# A nanobody against Piscirickettsia adenosylhomocysteine nucleosidase

A histidine projects from a helix of adenosylhomocysteine nucleosidase from Piscirickettsia, offering a binder both a ring to pack against and nitrogens for hydrogen bonding. All structures and binding effects described here were computed, not measured.

Target sequence: MTIAILVAMEEEVQLLKEHTTGITHEINNILFHEAKIYNQDALIVQTNIGKVNAAMATTLLIERFKPSLVINTGTAGGFHQDLTIGDIIIADKVLHNDVDVTGFGYAYGQIPGLPTHFEPDEHAKIHAEITCQQANLTYYIGTIATGDSFLSTPFLIDRAKTNINNLYAGEMEAAAVAQVCFHANVPALFIRAISDIAGTDDQEKDFSANIQTASKKYTHFISEFFKQHANPLKIKL

Starting nanobody: QVQLQESGGGLVQAGGSLRLSCAVSGISIEDYVMYWYRQAPGKQRELVAIIGPGGFIRYADSAKGRFTISRDNTKNTVYLQMDNLKPEDTAVYYCNAHTIFEDYWGQGTQVTVSS

Structure prediction before any mutation:
């Protein structure tokens, strides 16, 4: 049984590589690092940025490695007033913020023929919440919105806020991962650490300055999640 | 062998109380997230309450204020105290122990609330 951990960028994978075994697979420019975290088999996947890259990587992952759980993590922009850098967002909903087929009667973010949004695995989400509480990680549960644009202009930020209820985080991969997992009936969990706050001055510079702080938070989450909920030596009598 | 055994169900008048027990063997409940679910005839199974490590507790909206989940780690037993019962609470109640990879269920205990 393998848990896959998906991040988009090299900068996001650096601390996670501490868990790698040294075996790496490369398929279509996607890197799949074999790992072991608290004696649980894991696969750390560098998806590359954006929805198409994330969808390709997730499809290859499922077909070649057949994970039991997919965790998409990394950084995100914060959309709720109470958020600070490094806060964890656990998604209860994931949707595309750049899909608009409303002229044909579909909901904002809805791809025709699919649900209006995607949801994580209920049990994995509960375990993630417990993980944050036991690790003293500040967290919120809310909507993660995905699009192929960095949400830093007033227009993009206003459109997301106007159309999406309970919006907490914006990033570029989660809904693509969720959609592929939905089609494949694979359990998924979406965890992001806040690296920048939407609508603040020089948001792109803040992202660059805070990626290491955010990376420590979701990496700490991953380690604690495995320690508490996926450690085979601790779970069995 | 992991076994979950529910007990304490029965017939009760509306406004009454019942205490359900889930006796567990083969695992230590303090290391698991423990759930109560219920299923009424013709309906999907629905969450009632959760108790997990570190004192984590959650209730479904239908249970808040009337039901109390608890556990006794020395007896390896989870409880559901159900107060002010309503006919809508009539269902088979199931105990569940879950990890990311493992999913253990009891056989269920019937609760019937008469009006």
């Amino acid at each position: 049984m393998t848990i896959a951990i998906l991040v988009a960028m090299e900068e996001e994978v650096q601390l996670l590589k501490e868990h790698t075994t040294g075996i790496t697979h490369e398929i279509n420019n996607i890197l799949f690092h074999e790992a072991k975290i608290y004696n649980q088999d894991a696969l750390i996947v560098q998806t590359n940025i954006g929805k198409v890259n994330a969808a390709m990587a997730t499809t290859l992952l499922i077909e070649r490695f057949k994970p039991s759980l997919v965790i998409n993590t990394g950084t995100a922009g914060g959309f709720h007033q109470d958020l600070t850098i490094g806060d964890i967002i656990i998604a209860d909903k994931v949707l595309h913020n750049d899909v608009d087929v409303t002229g044909f009667g579909y909901a904002y973010g809805q791809i025709p023929g699919l649900p209006t949004h995607f949801e994580p695995d209920e049990h994995a989400k509960i375990h993630a919440e417990i993980t944050c509480q036991q690790a003293n990680l500040t967290y919120y549960i809310g909507t993660i919105a995905t699009g192929d644009s960095f949400l830093s202009t007033p227009f993009l930020i206003d459109r997301a806020k106007t159309n999406i209820n309970n919006l907490y985080a914006g990033e570029m991969e989660a809904a693509a991962v969720a959609q592929v997992c939905f089609h494949a009936n694979v359990p998924a969990l979406f965890i992001r650490a806040i690296s920048d706050i939407a609508g603040t001055d020089d948001q792109e510079k803040d992202f660059s300055a805070n990626i290491q702080t955010a990376s420590k938070k979701y990496t700490h989450f991953i380690s604690e999640f495995f320690k508490q909920h996926a450690n085979p030596l601790k779970i069995k009598l | 062998q992991v076994q979950l055994q529910e007990s304490g169900g029965g017939l009760v008048q509306a406004g009454g109380s019942l205490r359900l027990s889930c006796a567990v063997s083969g695992i230590s409940i303090e290391d698991y997230v423990m759930y109560w679910y219920r299923q009424a005839p013709g309906k999907q199974r629905e969450l009632v309450a959760i108790i997990g490590p570190g004192g984590f507790i959650r209730y479904a909206d239908s249970a808040k204020g009337r039901f109390t989940i608890s556990r006794d780690n020395t007896k390896n037993t989870v409880y559901l105290q159900m107060d002010n019962l309503k006919p809508e609470d009539t269902a088979v109640y199931y105990c569940n122990a879950h990890t990311i990879f493992e999913d253990y269920w009891g056989q269920g205990t019937q609760v019937t609330v008469s009006s």

Numbering runs sequentially along each chain, and residues belong to the nanobody unless assigned to the target. That histidine, target His123, initially met Tyr35 of the CDR1 loop, framework Tyr37 and His98 of CDR3. Each variant was compared with the parent sequence, the best design up to that point.

## CDR1 and the target's C-terminal tail

Asp31Asn replaced an aspartate that grazed target Lys234. Predicted binding was diminished, and Asp31 stayed. The asparagine lay against target Leu233, and removing a negative charge near the lysine may have cost some attraction.

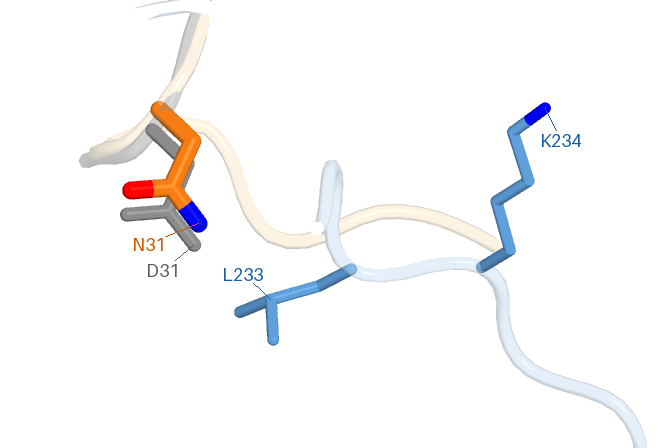
Asp31Asn, with the old side chain gray, the new one orange, and target Leu233 and Lys234 blue. Only one of the repeated predictions is pictured each time, with dashes for its possible hydrogen bonds; a bond that most other predictions lack is treated as absent in the text.

Ser28Tyr/Val33Met enlarged a serine that brushed target Leu237 and a valine resting on target His127 and Ile130. Once these substitutions were made, the binder was predicted to grip far more loosely, and both were dropped. No reliable pose emerged, so crowding by either side chain was only a possibility.

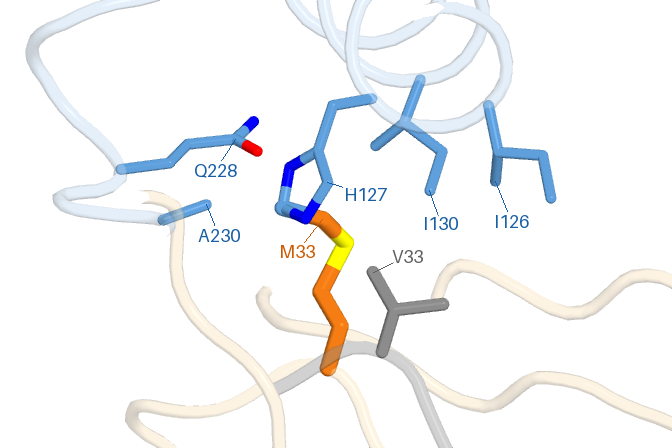
Val33Met beside target Ile126, His127 and Ile130.

Ile27Tyr/Tyr32Phe altered an isoleucine that skimmed target Ile235 and Leu237, and a tyrosine that leaned on target Ile235 and hydrogen-bonded to its backbone. With the pair applied, modelled binding was enhanced, and this became the parent sequence. Tyr27 settled against target Leu237, Phe32 had no lasting contact, and Tyr35 replaced Tyr37 and His98 in hydrogen-bonding to target His123. The new packing may have outweighed the lost bonds.

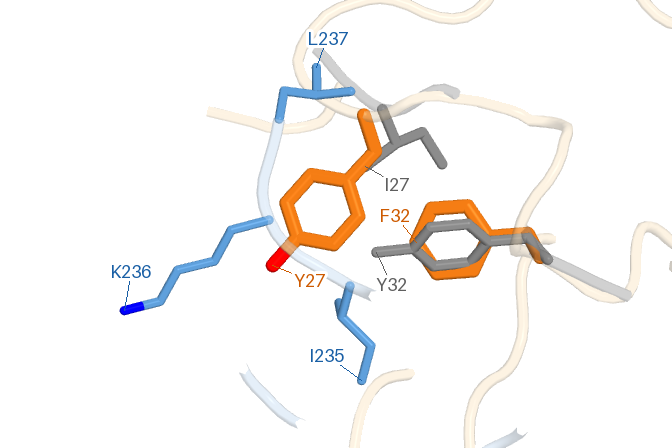
Ile27Tyr/Tyr32Phe near target Ile235, Lys236 and Leu237.

## CDR2, CDR3 and the target's helices

Tyr27Val/Pro53Asn removed the ring lying on target Leu237 and a proline lying on target Ile130. The complex was predicted to be far less stable, so the parent sequence stood. Val27 met target Lys234, and the Asn53 backbone hydrogen-bonded to target Gln134, apparently a poor exchange for the earlier nonpolar contacts.

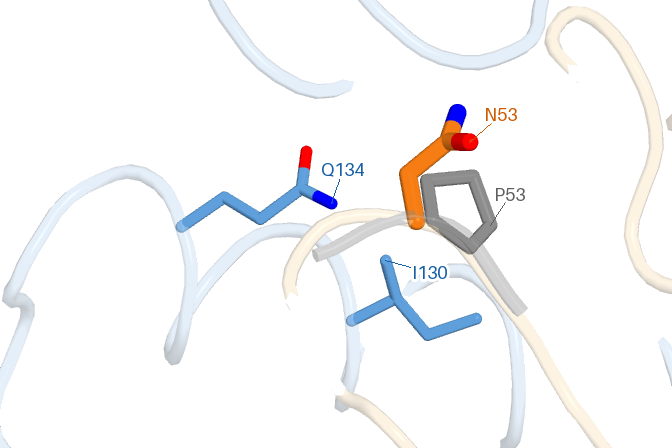
Pro53Asn with target Ile130 and Gln134.

Phe56Asn/Ile100Val changed a phenylalanine spanning target Ile126, Glu129, Ile130 and Gln133, and an isoleucine nestled among target Leu69, His127, Phe225 and His229. This form was computed to grip far less tightly and was discarded. It could not be placed with confidence, but both substitutions removed hydrophobic surface that probably helped hold the interface together.

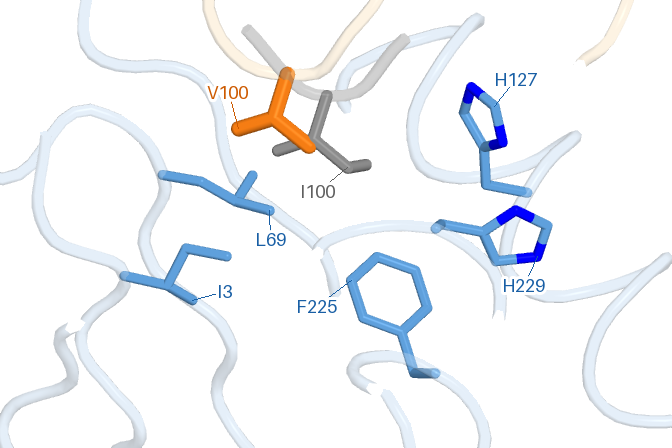
Ile100Val laid onto the earlier pose, among target Ile3, Leu69, His127, Phe225 and His229.

Gly54Ser/His98Leu replaced a glycine just reaching target Gln134 and a histidine that lay against target His123 while its backbone bonded to target His127. The variant was a much weaker predicted binder and was not kept. Its pose was uncertain, leaving lost glycine flexibility and lost ring packing as untested explanations.

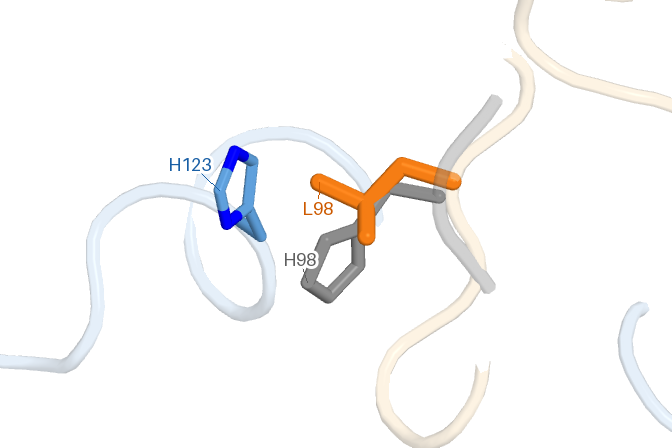
His98Leu next to target His123.

## Around target His123

Tyr27Arg/Tyr35Arg exchanged the tyrosine on target Leu237 and the one that packed against and hydrogen-bonded to target His123. Computed binding was greatly diminished, and both tyrosines remained. No dependable structure resulted, though flexible, charged arginines were plausibly poor replacements for rings at these surfaces.

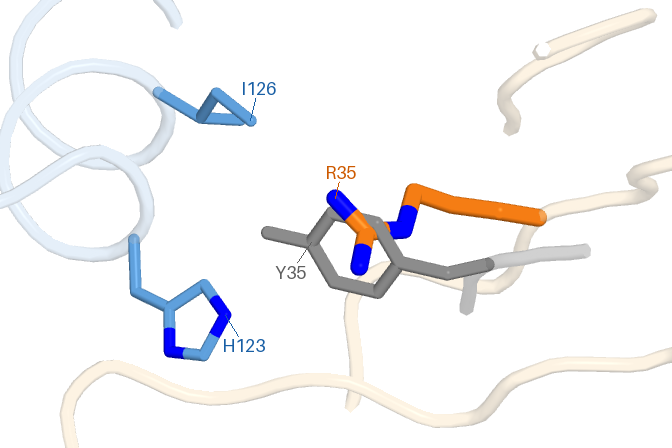
Tyr35Arg facing target His123 and Ile126.

Gly26Ile/Tyr27Asn/Tyr35Phe changed the same tyrosines, plus a glycine at the edge of target Leu237. Once these were made, the binder was expected to hold more loosely than the parent sequence, which was retained. In a shifted pose, Ile26 met target Leu233 and Asn27 only grazed the tail. Phe35 packed against target His123 and Ile126 but lacked the hydrogen-bonding hydroxyl, one possible cost among several.

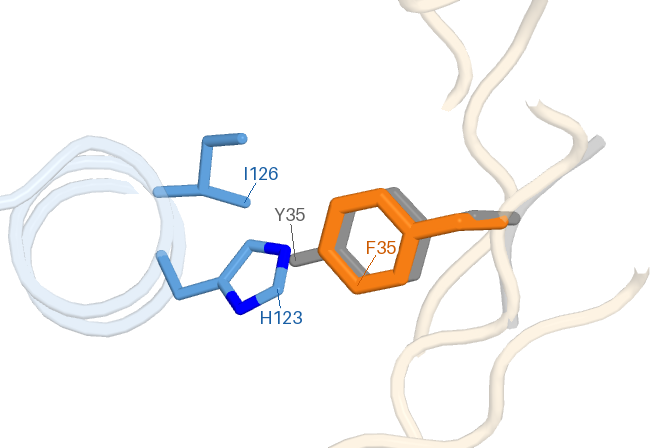
Tyr35Phe alongside target His123 and Ile126.

Tyr27Ile/His98Tyr/Asp103Asn altered the tyrosine on target Leu237, the histidine touching target His123 and His127, and an aspartate with no consistent partner. With these applied, predicted binding was enhanced, giving a new parent sequence. The pose moved: Tyr98 lay against target His123, Asn103 brushed it, and Ile27 skimmed target Ile235. Tyr35 lost its hydrogen bond, but Tyr37 bonded to target Glu122 and His123, and Leu47 reached target Glu122. Closer framework engagement may explain the gain, which no single substitution could claim.

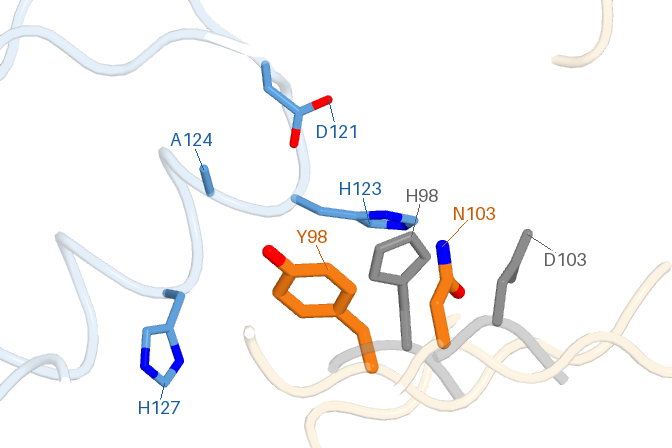
His98Tyr/Asp103Asn near target Asp121, His123, Ala124 and His127.

## Aromatic residues along target Ile126

Phe56Ala alone removed the ring covering target Ile126, Glu129, Ile130 and Gln133. The modelled complex was far less stable, and Phe56 was kept. Although no trustworthy pose was found, a methyl group presumably could not shield the helix's isoleucines from water as the ring had.

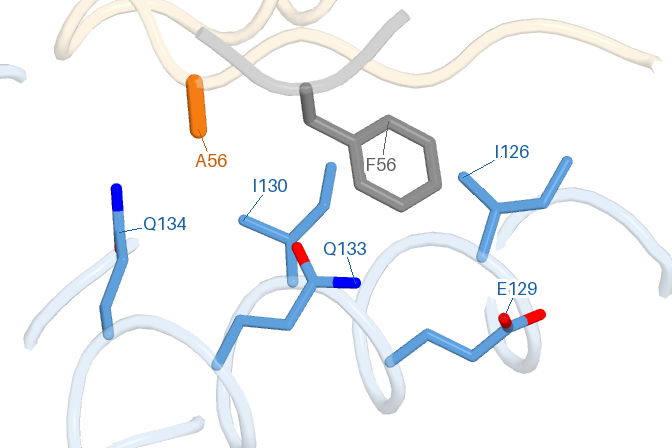
Phe56Ala over target Ile126, Glu129, Ile130 and Gln133.

Tyr35Lys/Tyr98Trp replaced tyrosines that lay against target His123, with Tyr35 also touching target Ile126. This form was predicted to grip much less tightly and was set aside. Its placement was unresolved; lysine may have sacrificed ring packing, or tryptophan may have been too bulky.

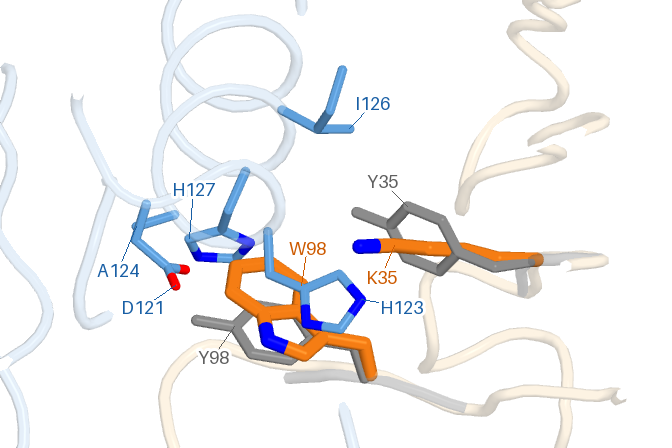
Tyr35Lys/Tyr98Trp laid onto the earlier pose, by target His123, Ile126 and His127.

## Around target Ile130

Val33Asp put a carboxylate in place of a valine resting on target Ile130. The variant was a stronger predicted binder and became the parent sequence. Asp33 kept that contact and hydrogen-bonded to target His127 and His229, while Thr99 also met target His229. A short acceptor probably suited these histidines, to which valine could offer no side-chain hydrogen bond.

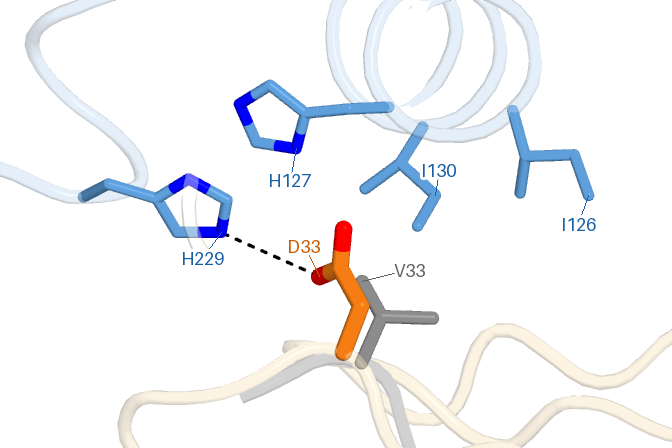
Val33Asp among target Ile126, His127, Ile130 and His229.

Gly52Ala/Pro53Gly changed a glycine without a stable contact and a proline that by then only brushed target Ile130 and Gln134. Computed binding was enhanced, and both substitutions were carried forward. Ala52 grazed target Ile130, and the Gly53 backbone bonded to target Gln134. Farther away, Gly26 and Ser28 formed backbone-to-backbone hydrogen bonds with target Ile235 and Leu233 respectively, and Ile27 met target Lys234. Reshaping CDR2 may have let CDR1 settle along the tail.

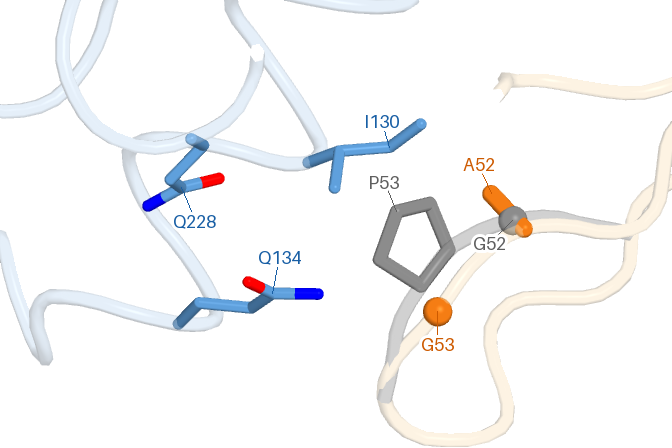
Gly52Ala/Pro53Gly with target Ile130, Gln134 and Gln228.

Asp33Gly removed the side chain bonded to target His127 and His229. Once it was made, the binder was predicted to hold far more loosely, so Asp33 stayed. Gly33 made no persistent contact, and the tail contacts of Gly26, Ile27 and Ser28 vanished, suggesting that the aspartate also helped position CDR1.

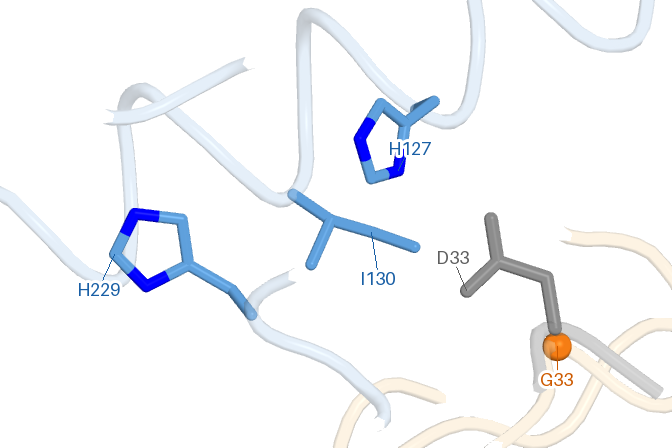
Asp33Gly beside target His127, Ile130 and His229.

## The interface as a whole

The best design carried Tyr32Phe/Val33Asp/Gly52Ala/Pro53Gly/His98Tyr/Asp103Asn, with position 27 back at isoleucine. It was predicted to bind far better than the starting nanobody, through a confidently modelled interface.

Final sequence: QVQLQESGGGLVQAGGSLRLSCAVSGISIEDFDMYWYRQAPGKQRELVAIIAGGGFIRYADSAKGRFTISRDNTKNTVYLQMDNLKPEDTAVYYCNAYTIFENYWGQGTQVTVSS

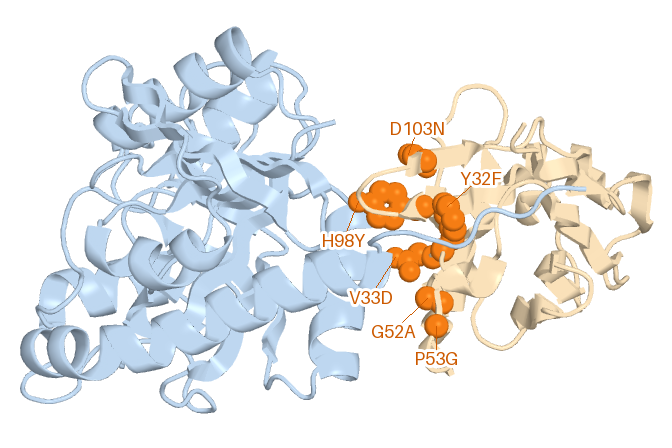
The final complex, with the target pale blue, the binder pale orange and side chains differing from the start as orange spheres.

The predictions favored a short hydrogen-bond acceptor, Asp33, facing target His127 and His229, and a broad hydrophobic ring, Phe56, over target Ile126 and Ile130. Single substitutions supported both, and argued against glycine at 33 or alanine at 56.

On the less direct evidence of contacts and combined substitutions, they favored tyrosines at 35, 37 and 98 around target His123, hydrophobic Ile100 and Phe101 against target Ile3 and Phe226, small residues at 52 and 53, and a CDR1 backbone paired with the target's tail. Positive charge at 35, leucine or tryptophan at 98, and a smaller residue at 100 appeared only in much weaker predicted binders and seemed best avoided, although none was tested alone.